The binder covered a mostly helical surface of a bacterial cytokinin riboside 5'-monophosphate phosphoribohydrolase, where leucine, methionine and phenylalanine side chains lay beside several charged and polar ones.

Target sequence: MRSLCVFCGSSPGRSPSYAAAVASLGAALAARGTRVVYGGARVGTMGVLAEATLAAGGEVVGVIPQHLMDDEVGHDGLTELHVVGSMHERKALMADLADGFVALPGGMGTLDELAEILTWAQLGLHRKPVGALDVDGYWQPLLAFLDHARDEEFLRPAHRELLIARPTVDALLDALEAHAPADGDAPDAWVDR

Starting design, a 63-residue minibinder: GDDADELDRQQMLLLMFIIVLLMKLAETKDPRIRRALMDLLRAAVRWYERVRRAREAAEGDNS

Modelled complex:
Amino acid sequence: MRSLCVFCGSSPGRSPSYAAAVASLGAALAARGTRVVYGGARVGTMGVLAEATLAAGGEVVGVIPQHLMDDEVGHDGLTELHVVGSMHERKALMADLADGFVALPGGMGTLDELAEILTWAQLGLHRKPVGALDVDGYWQPLLAFLDHARDEEFLRPAHRELLIARPTVDALLDALEAHAPADGDAPDAWVDR
Amino acid sequence: GDDADELDRQQMLLLMFIIVLLMKLAETKDPRIRRALMDLLRAAVRWYERVRRAREAAEGDNS
Repeated sequence: MRSLCVFCGSSPGRSPSYAAAVASLGAALAARGTRVVYGGARVGTMGVLAEATLAAGGEVVGVIPQHLMDDEVGHDGLTELHVVGSMHERKALMADLADGFVALPGGMGTLDELAEILTWAQLGLHRKPVGALDVDGYWQPLLAFLDHARDEEFLRPAHRELLIARPTVDALLDALEAHAPADGDAPDAWVDR
Repeated sequence: GDDADELDRQQMLLLMFIIVLLMKLAETKDPRIRRALMDLLRAAVRWYERVRRAREAAEGDNS
């Protein structure tokens, strides 16, 4: 896996374990030679991710809408920073640049990004692996819900397996790498996102 | 207690997820995407109610 898109938030969250896990992810991705693609900001766990990855010698690509440059404090030390015209363009470009996705603990924006990329995978619009780093059980309520949706037949068993959750960075990255599709397996339908 | 606090956190994440699903439904016109979102939303609301009922039972233990 050459490039991983990381969904994370503008808030550091309640526990210092969130920031610690985010920093560990950044360092691990750098050590694996995997390029980080993220929202391009300095605030919250976005900043922690970028700084930890760069400090470990990794590559970081940010994507930020022009209208959020001031509010999210656009990061000017990245390998690349793409300034786009909208949140829709931000999400589309982040997805196009990545070979897989990871959600870190986060709020509404992180859930929006995660729900979107999982729905696209369910419909066959991409075949890239999707992960969640389950720091201190943060994602367990969502995982329990997805299991329930499968059991109630709102979600097919194959579609439930589209979200890979692990409690540790190395376990998650190993699982994502093992799940990554071979060349030529990319979906045809990236035209209307 | 501790069980009620954990159920409160579960309830809040599920509520945030329900709100996200509603927002995505409001912006999405593709009928395939809308159906997938509606199915998840129905399941999420049922699960939220189960968590809510479990939370109320945990609070009711304190008599």

Every structure and outcome described here was computed, and none was measured. The binder's first helix ran across target P141, F145, L111 and M108 to the acidic D112 and E116. Its second helix covered target L123, F145, H148 and F154.

Step 1, L13->I/A44->R, was predicted to impair binding relative to the starting design. Binder L13 had rested against target L111, Y138 and P141, and binder A44 against target F145. The variant could not be placed reliably, but a long, charged arginine may have fitted poorly where alanine met the aromatic ring.

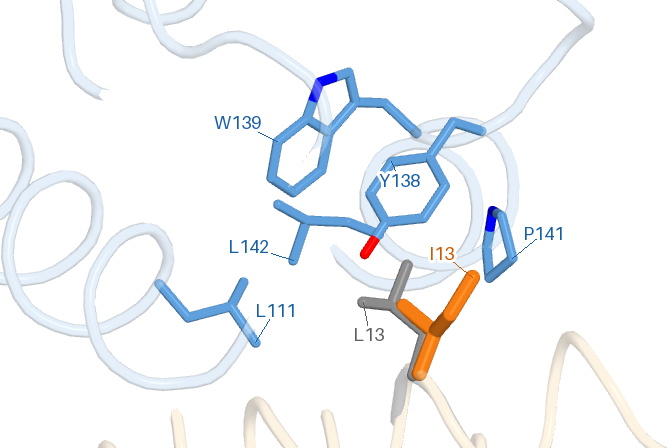
L13->I, overlaid on the earlier pose near target L111, Y138 and P141, with the old side chain gray, the new one orange and target residues blue. Dashes in these pictures mark polar contacts in a single prediction; a bond that most other predictions lack is treated as absent in the text.

Step 2, R9->E/Q10->R/L13->H, gave a predicted loss. The change at binder position 9 removed a positive charge near target R14, while the other two altered residues lying against target P141. With no trustworthy pose, the cause remained uncertain, although histidine was plausibly too polar to replace leucine there.

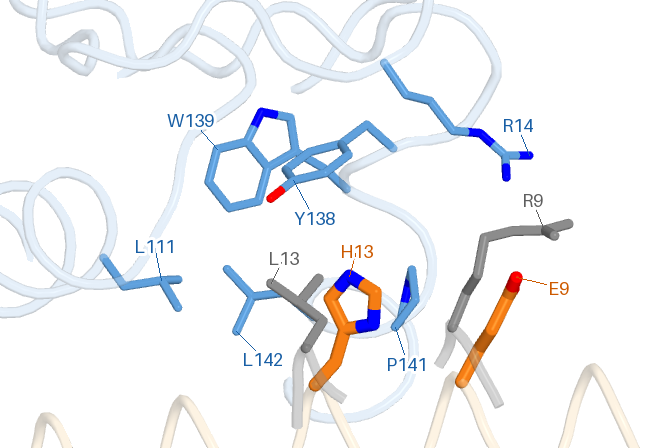
L13->H and R9->E, with target R14, L111, Y138 and P141.

In step 3, V20->N/R46->L/W47->H, predicted affinity was lower. Binder V20 had sat against target M108, L111 and D112, while binder R46 met target F154 and binder W47 met target A144, F145 and H148. The new arrangement was unresolved. Placing an amide beside methionine and leucine was one possible cost.

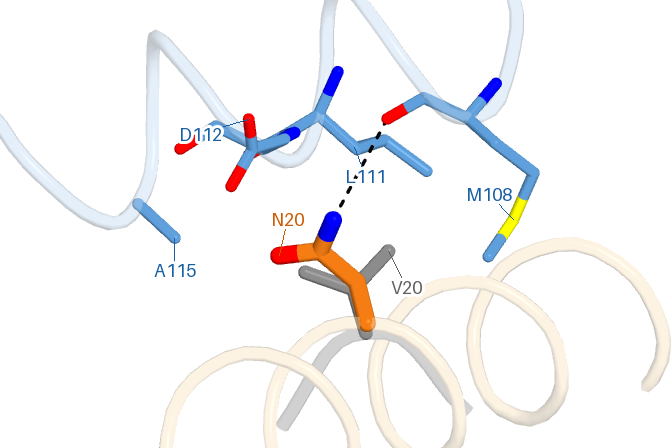
V20->N beside target M108, L111 and D112.

Step 4, R9->M/A44->H, was predicted to impair binding, so the starting design remained the current lead. No dependable pose emerged. As in step 1, a larger residue replaced the binder alanine facing target F145, which suggested limited room without proving it.

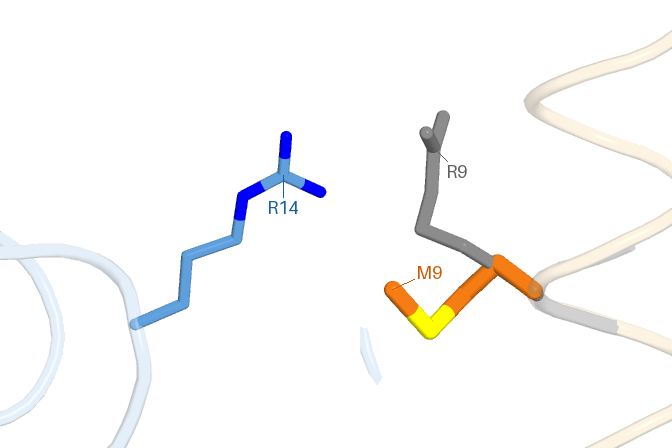
R9->M, overlaid on the earlier pose near target R14.

Step 5, L40->W/W47->F, produced a large predicted gain and became the current lead. On the second helix, binder L40 had contacted target F145. Tryptophan kept that contact, reached target L146 and hydrogen-bonded to target Q122, as its broad ring and NH group allowed. Binder F47 covered the same target residues as the bulkier tryptophan before it. Elsewhere, binder R32 gained a hydrogen bond to the backbone of target L123, and binder R50 lost its bond to target H148. Neither change was tested alone.

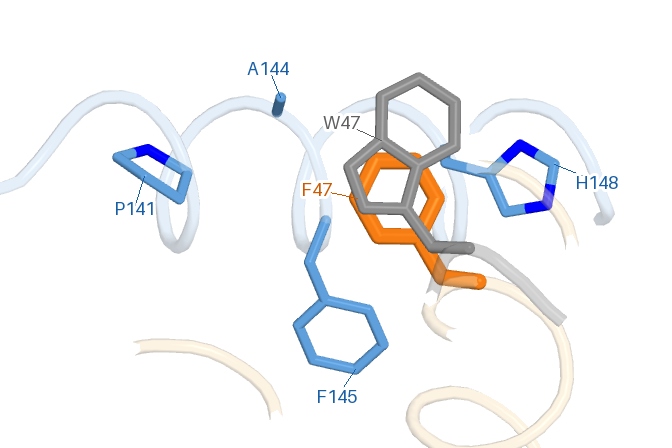
W47->F with target A144, F145 and H148.

Step 6, L13->F/D30->H/R32->L, was predicted to improve binding greatly, and all three changes were carried forward. Binder F13 kept target L111 and P141 and traded Y138 for L142, perhaps filling this nonpolar patch more fully. Nearby, binder Q10 gained a hydrogen bond to the backbone of target P141. Binder L32 stayed against target L123 without arginine's hydrogen bond, and H30, in the binder's loop, only grazed target R193. The contributions could not be separated.

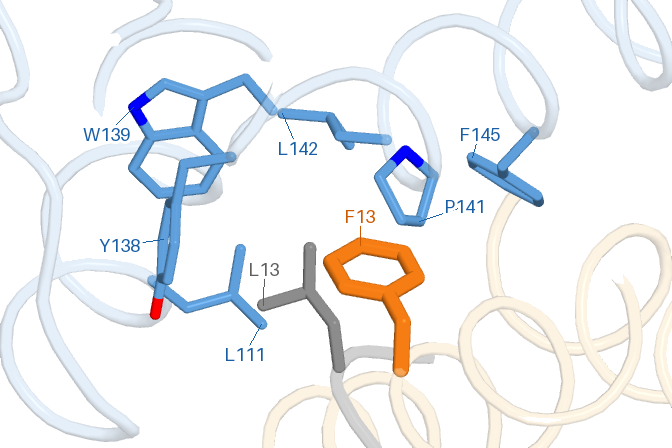
L13->F among target L111, Y138, P141 and L142.

Step 7, V20->H/R50->Y, brought a large predicted loss. Binder H20 hydrogen-bonded to target D112 but gave up valine's contacts with target M108 and L111. Binder R50 had been lying against target H148 and forming a salt bridge with E152, whereas tyrosine found no lasting partner. The new hydrogen bond apparently did not repay the lost packing and charge pairing.

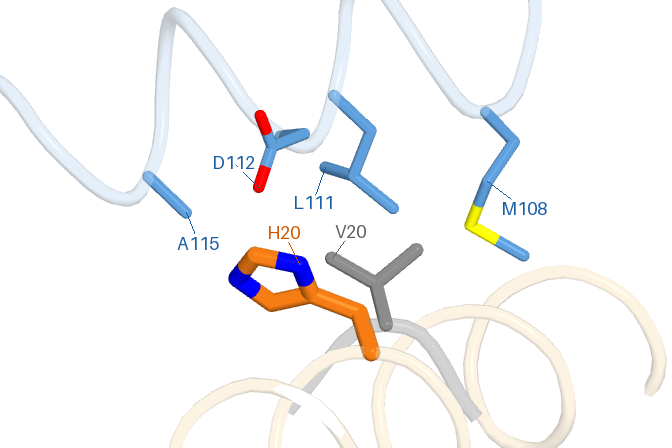
V20->H with target M108, L111 and D112.

With F13->M/L37->I/R42->V in step 8, predicted affinity was much lower. Binder M13 reached target Y138 and W139 but left L111, as did binder F17, and the hydrogen bond from binder Q10 disappeared. Binder positions 37 and 42 lost only marginal contacts. Exchanging a rigid ring for a flexible chain was a plausible cause, though the two new beta-branched residues could also have weakened the second helix.

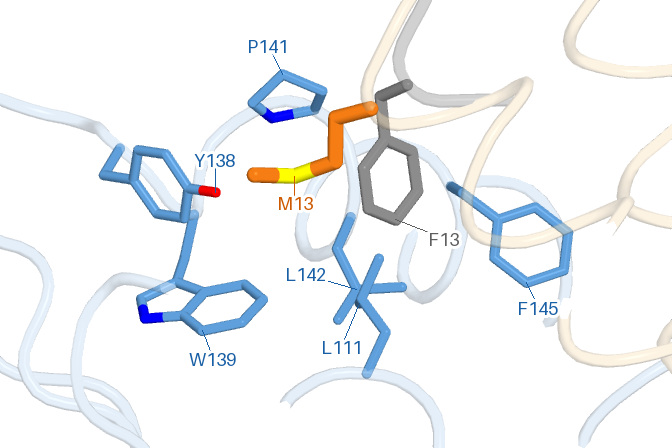
F13->M among target L111, Y138, W139 and P141.

Step 9, L14->S/W40->H/R46->Y, left predicted affinity about the same, and the current lead stood. Binder S14 lost leucine's contact with target F145. Binder H40 hydrogen-bonded to target T119 in place of tryptophan's contacts with target L118, T119, Q122 and L146. Binder Y46 stayed on target F154 without arginine's salt bridge to E152. The contacts did not explain why giving up so much cost so little.

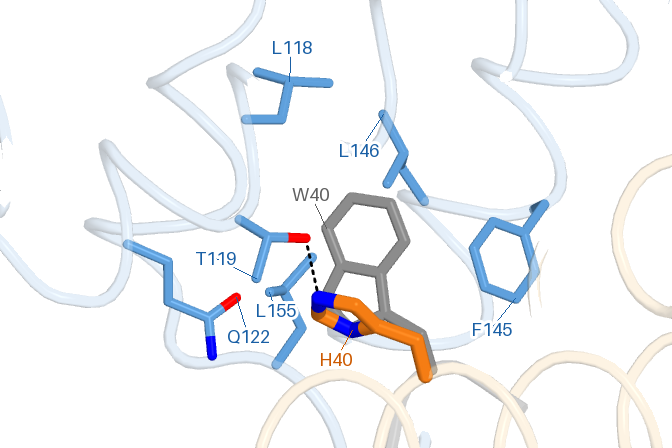
W40->H near target L118, T119, Q122 and L146.

Step 10, F17->V/K24->S/R42->K, was predicted to impair binding severely. Binder F17 had lain against target L111 and F145, which valine hardly reached. Binder K24 had formed salt bridges with target D112 and E116, which a short, neutral serine could not replace. Either loss may have outweighed the firmer contact of binder K42 with target F154.

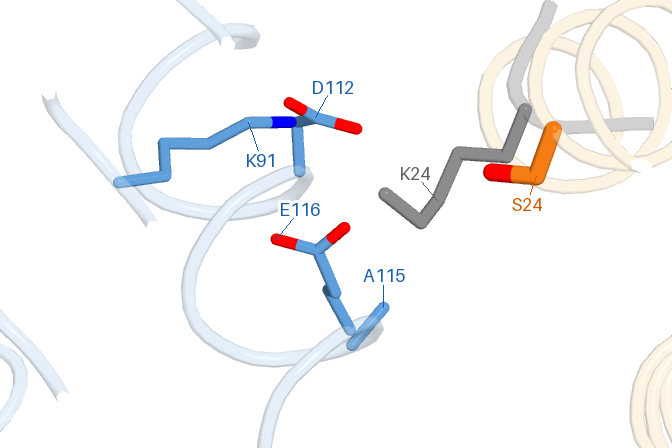
K24->S with target K91, D112 and E116.

Step 11, Q10->H/K24->H, resulted in a large predicted loss. Binder H10 still touched target P141 but no longer bonded to its backbone. Binder H24 hydrogen-bonded to target D112 and contacted E116, yet formed no salt bridges. Together with step 10, this suggested that the acidic pair preferred a full positive charge, even with target K91 nearby.

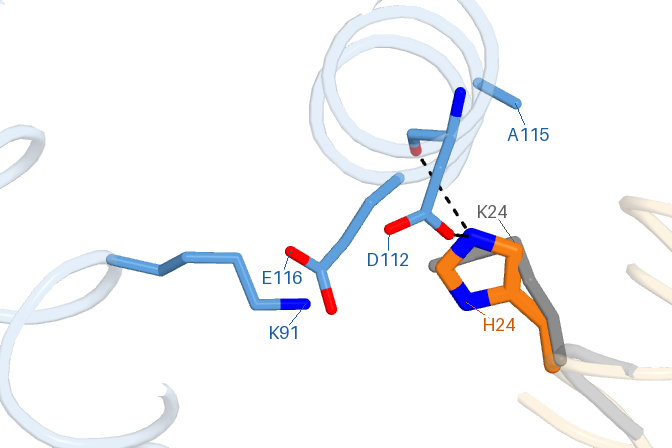
K24->H beside target K91, D112 and E116.

In step 12, F13->Y/R50->D, predicted affinity was far lower. Binder Y13 made hydrogen bonds to target Y138 but lost target L111 and L142, as though the hydroxyl had drawn the ring away from them. Binder D50 bonded to target H148, but with its charge reversed it could not keep the salt bridge to target E152.

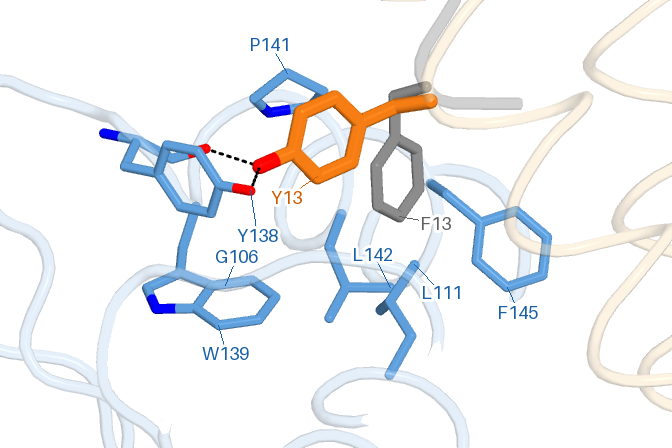
F13->Y among target L111, Y138, P141 and L142.

Step 13, F13->I/V20->N, was predicted to impair binding sharply. Both original binder residues had contacted target L111, and the variant had no reliable placement. Each substitution had also appeared in an earlier predicted loss, consistent with a need for well-fitted nonpolar side chains along this face of the first helix.

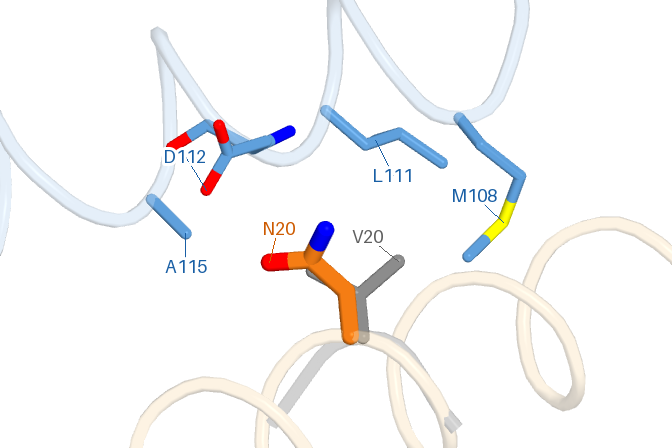
V20->N near target M108, L111, D112 and A115.

Step 14, D39->I/W40->V, made little difference to predicted binding and was not kept. Binder I39 settled against target F154, which aspartate had only brushed. Binder V40 contacted target F145 but lacked tryptophan's reach and hydrogen bond. Isoleucine may have compensated, but alongside step 9 this suggested that W40 was dispensable and that F47 might have mattered in step 5.

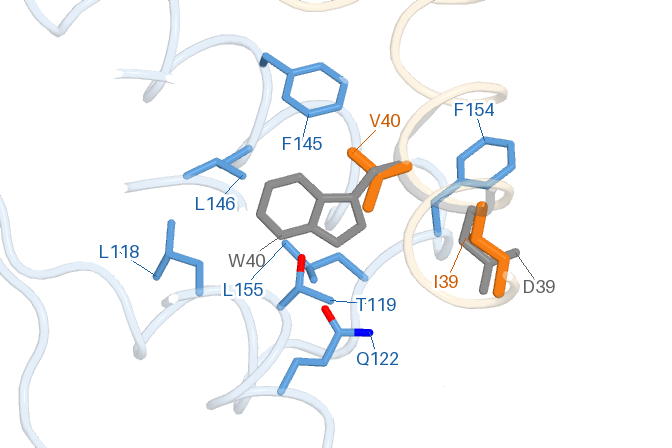
W40->V and D39->I, with target Q122, F145, L146 and F154.

Step 15, L22->R/R46->S, gave a predicted gain and became the current lead. Binder S46 exchanged arginine's contacts with target E152 and F154 for a hydrogen bond to target H148, and the backbone of binder F47 also bonded to that histidine. The smaller residue may have let the histidine approach the helix. Binder position 22 had no persistent target contact before or after, so any contribution from it was probably indirect.

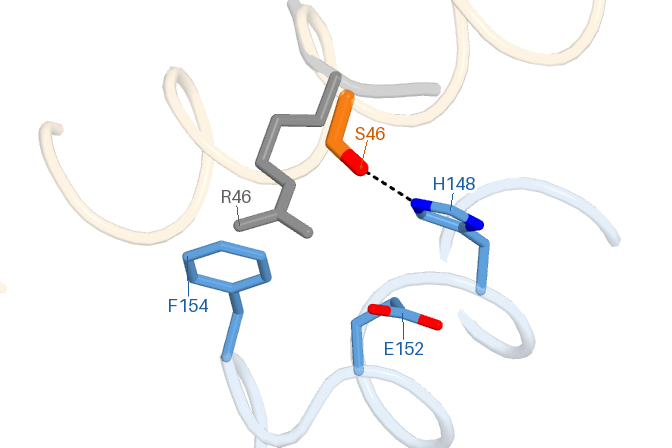
R46->S with target H148, E152 and F154.

After G1->S/I19->V/A36->T in step 16, predicted affinity was essentially unchanged, and the current lead was retained. Binder position 1 stayed clear of the interface, and binder V19 preserved isoleucine's contact with target M108, as suited a conservative swap. Binder A36 had skimmed target Q122, while threonine rested on target T119 without evident benefit.

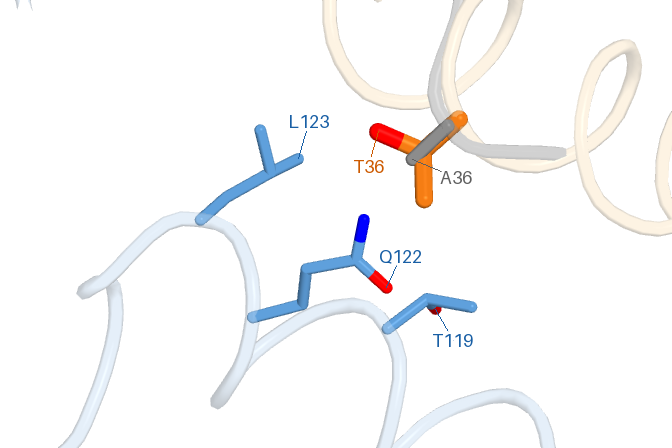
A36->T near target T119, Q122 and L123.

Step 17, M16->Q/L25->I, was roughly neutral for predicted binding and was not adopted. Binder M16 had covered target M108 and L111, whereas glutamine only just reached M108. Binder position 25 had no stable target partner in either form. A new contact between binder L37 and target T119 may have offset the reduced packing.

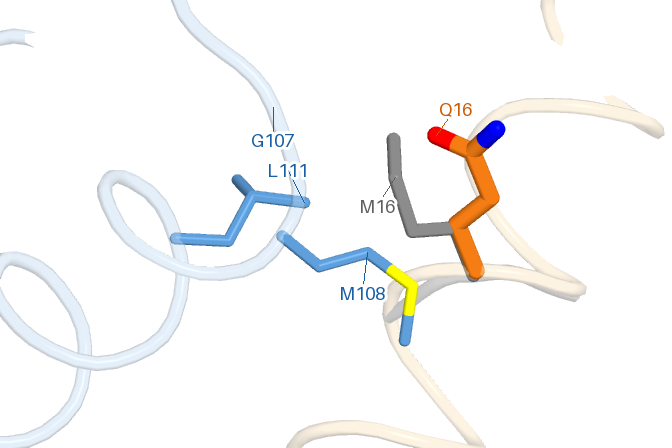
M16->Q beside target G107, M108 and L111.

The best design overall came from step 15 and carried L13->F/L22->R/D30->H/R32->L/L40->W/R46->S/W47->F. Its interface was modelled with confidence, and its predicted affinity was much higher than that of the start.

Final sequence: GDDADELDRQQMFLLMFIIVLRMKLAETKHPLIRRALMDWLRAAVSFYERVRRAREAAEGDNS

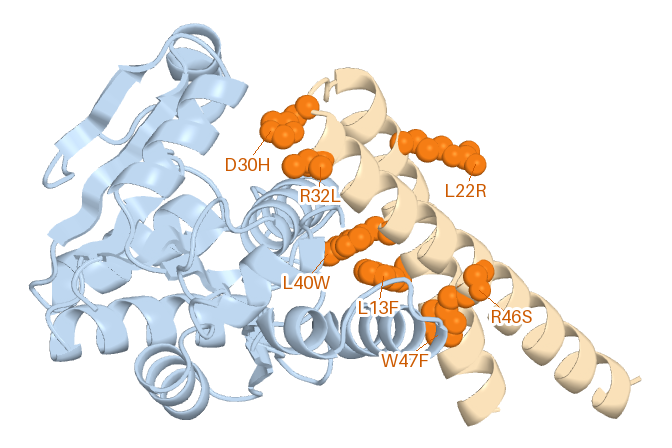
The whole final complex, with the target pale blue, the binder pale orange and side chains that differ from the start as orange spheres.

Because changes always came in groups, the preferences of single positions remained inferences. On the binder's first helix, the predictions favored a nonpolar face of F13, F17 and V20 over target M108, L111, P141, L142 and F145. Flanking it, binder Q10 bonded to the target backbone and a positive K24 paired with target D112 and E116. On the second helix, they favored a small A44 and an aromatic F47 against target F145, a small polar S46 at target H148, and a positive R50 by target E152. Binder position 40 accepted tryptophan, histidine or valine, and positions 14, 16, 19 and 36 also tolerated substitution. The predictions argued against polar residues at binder position 20, replacing the phenylalanines at 13 or 17, adding bulk at 44, and removing the positive charge at 24 or 50.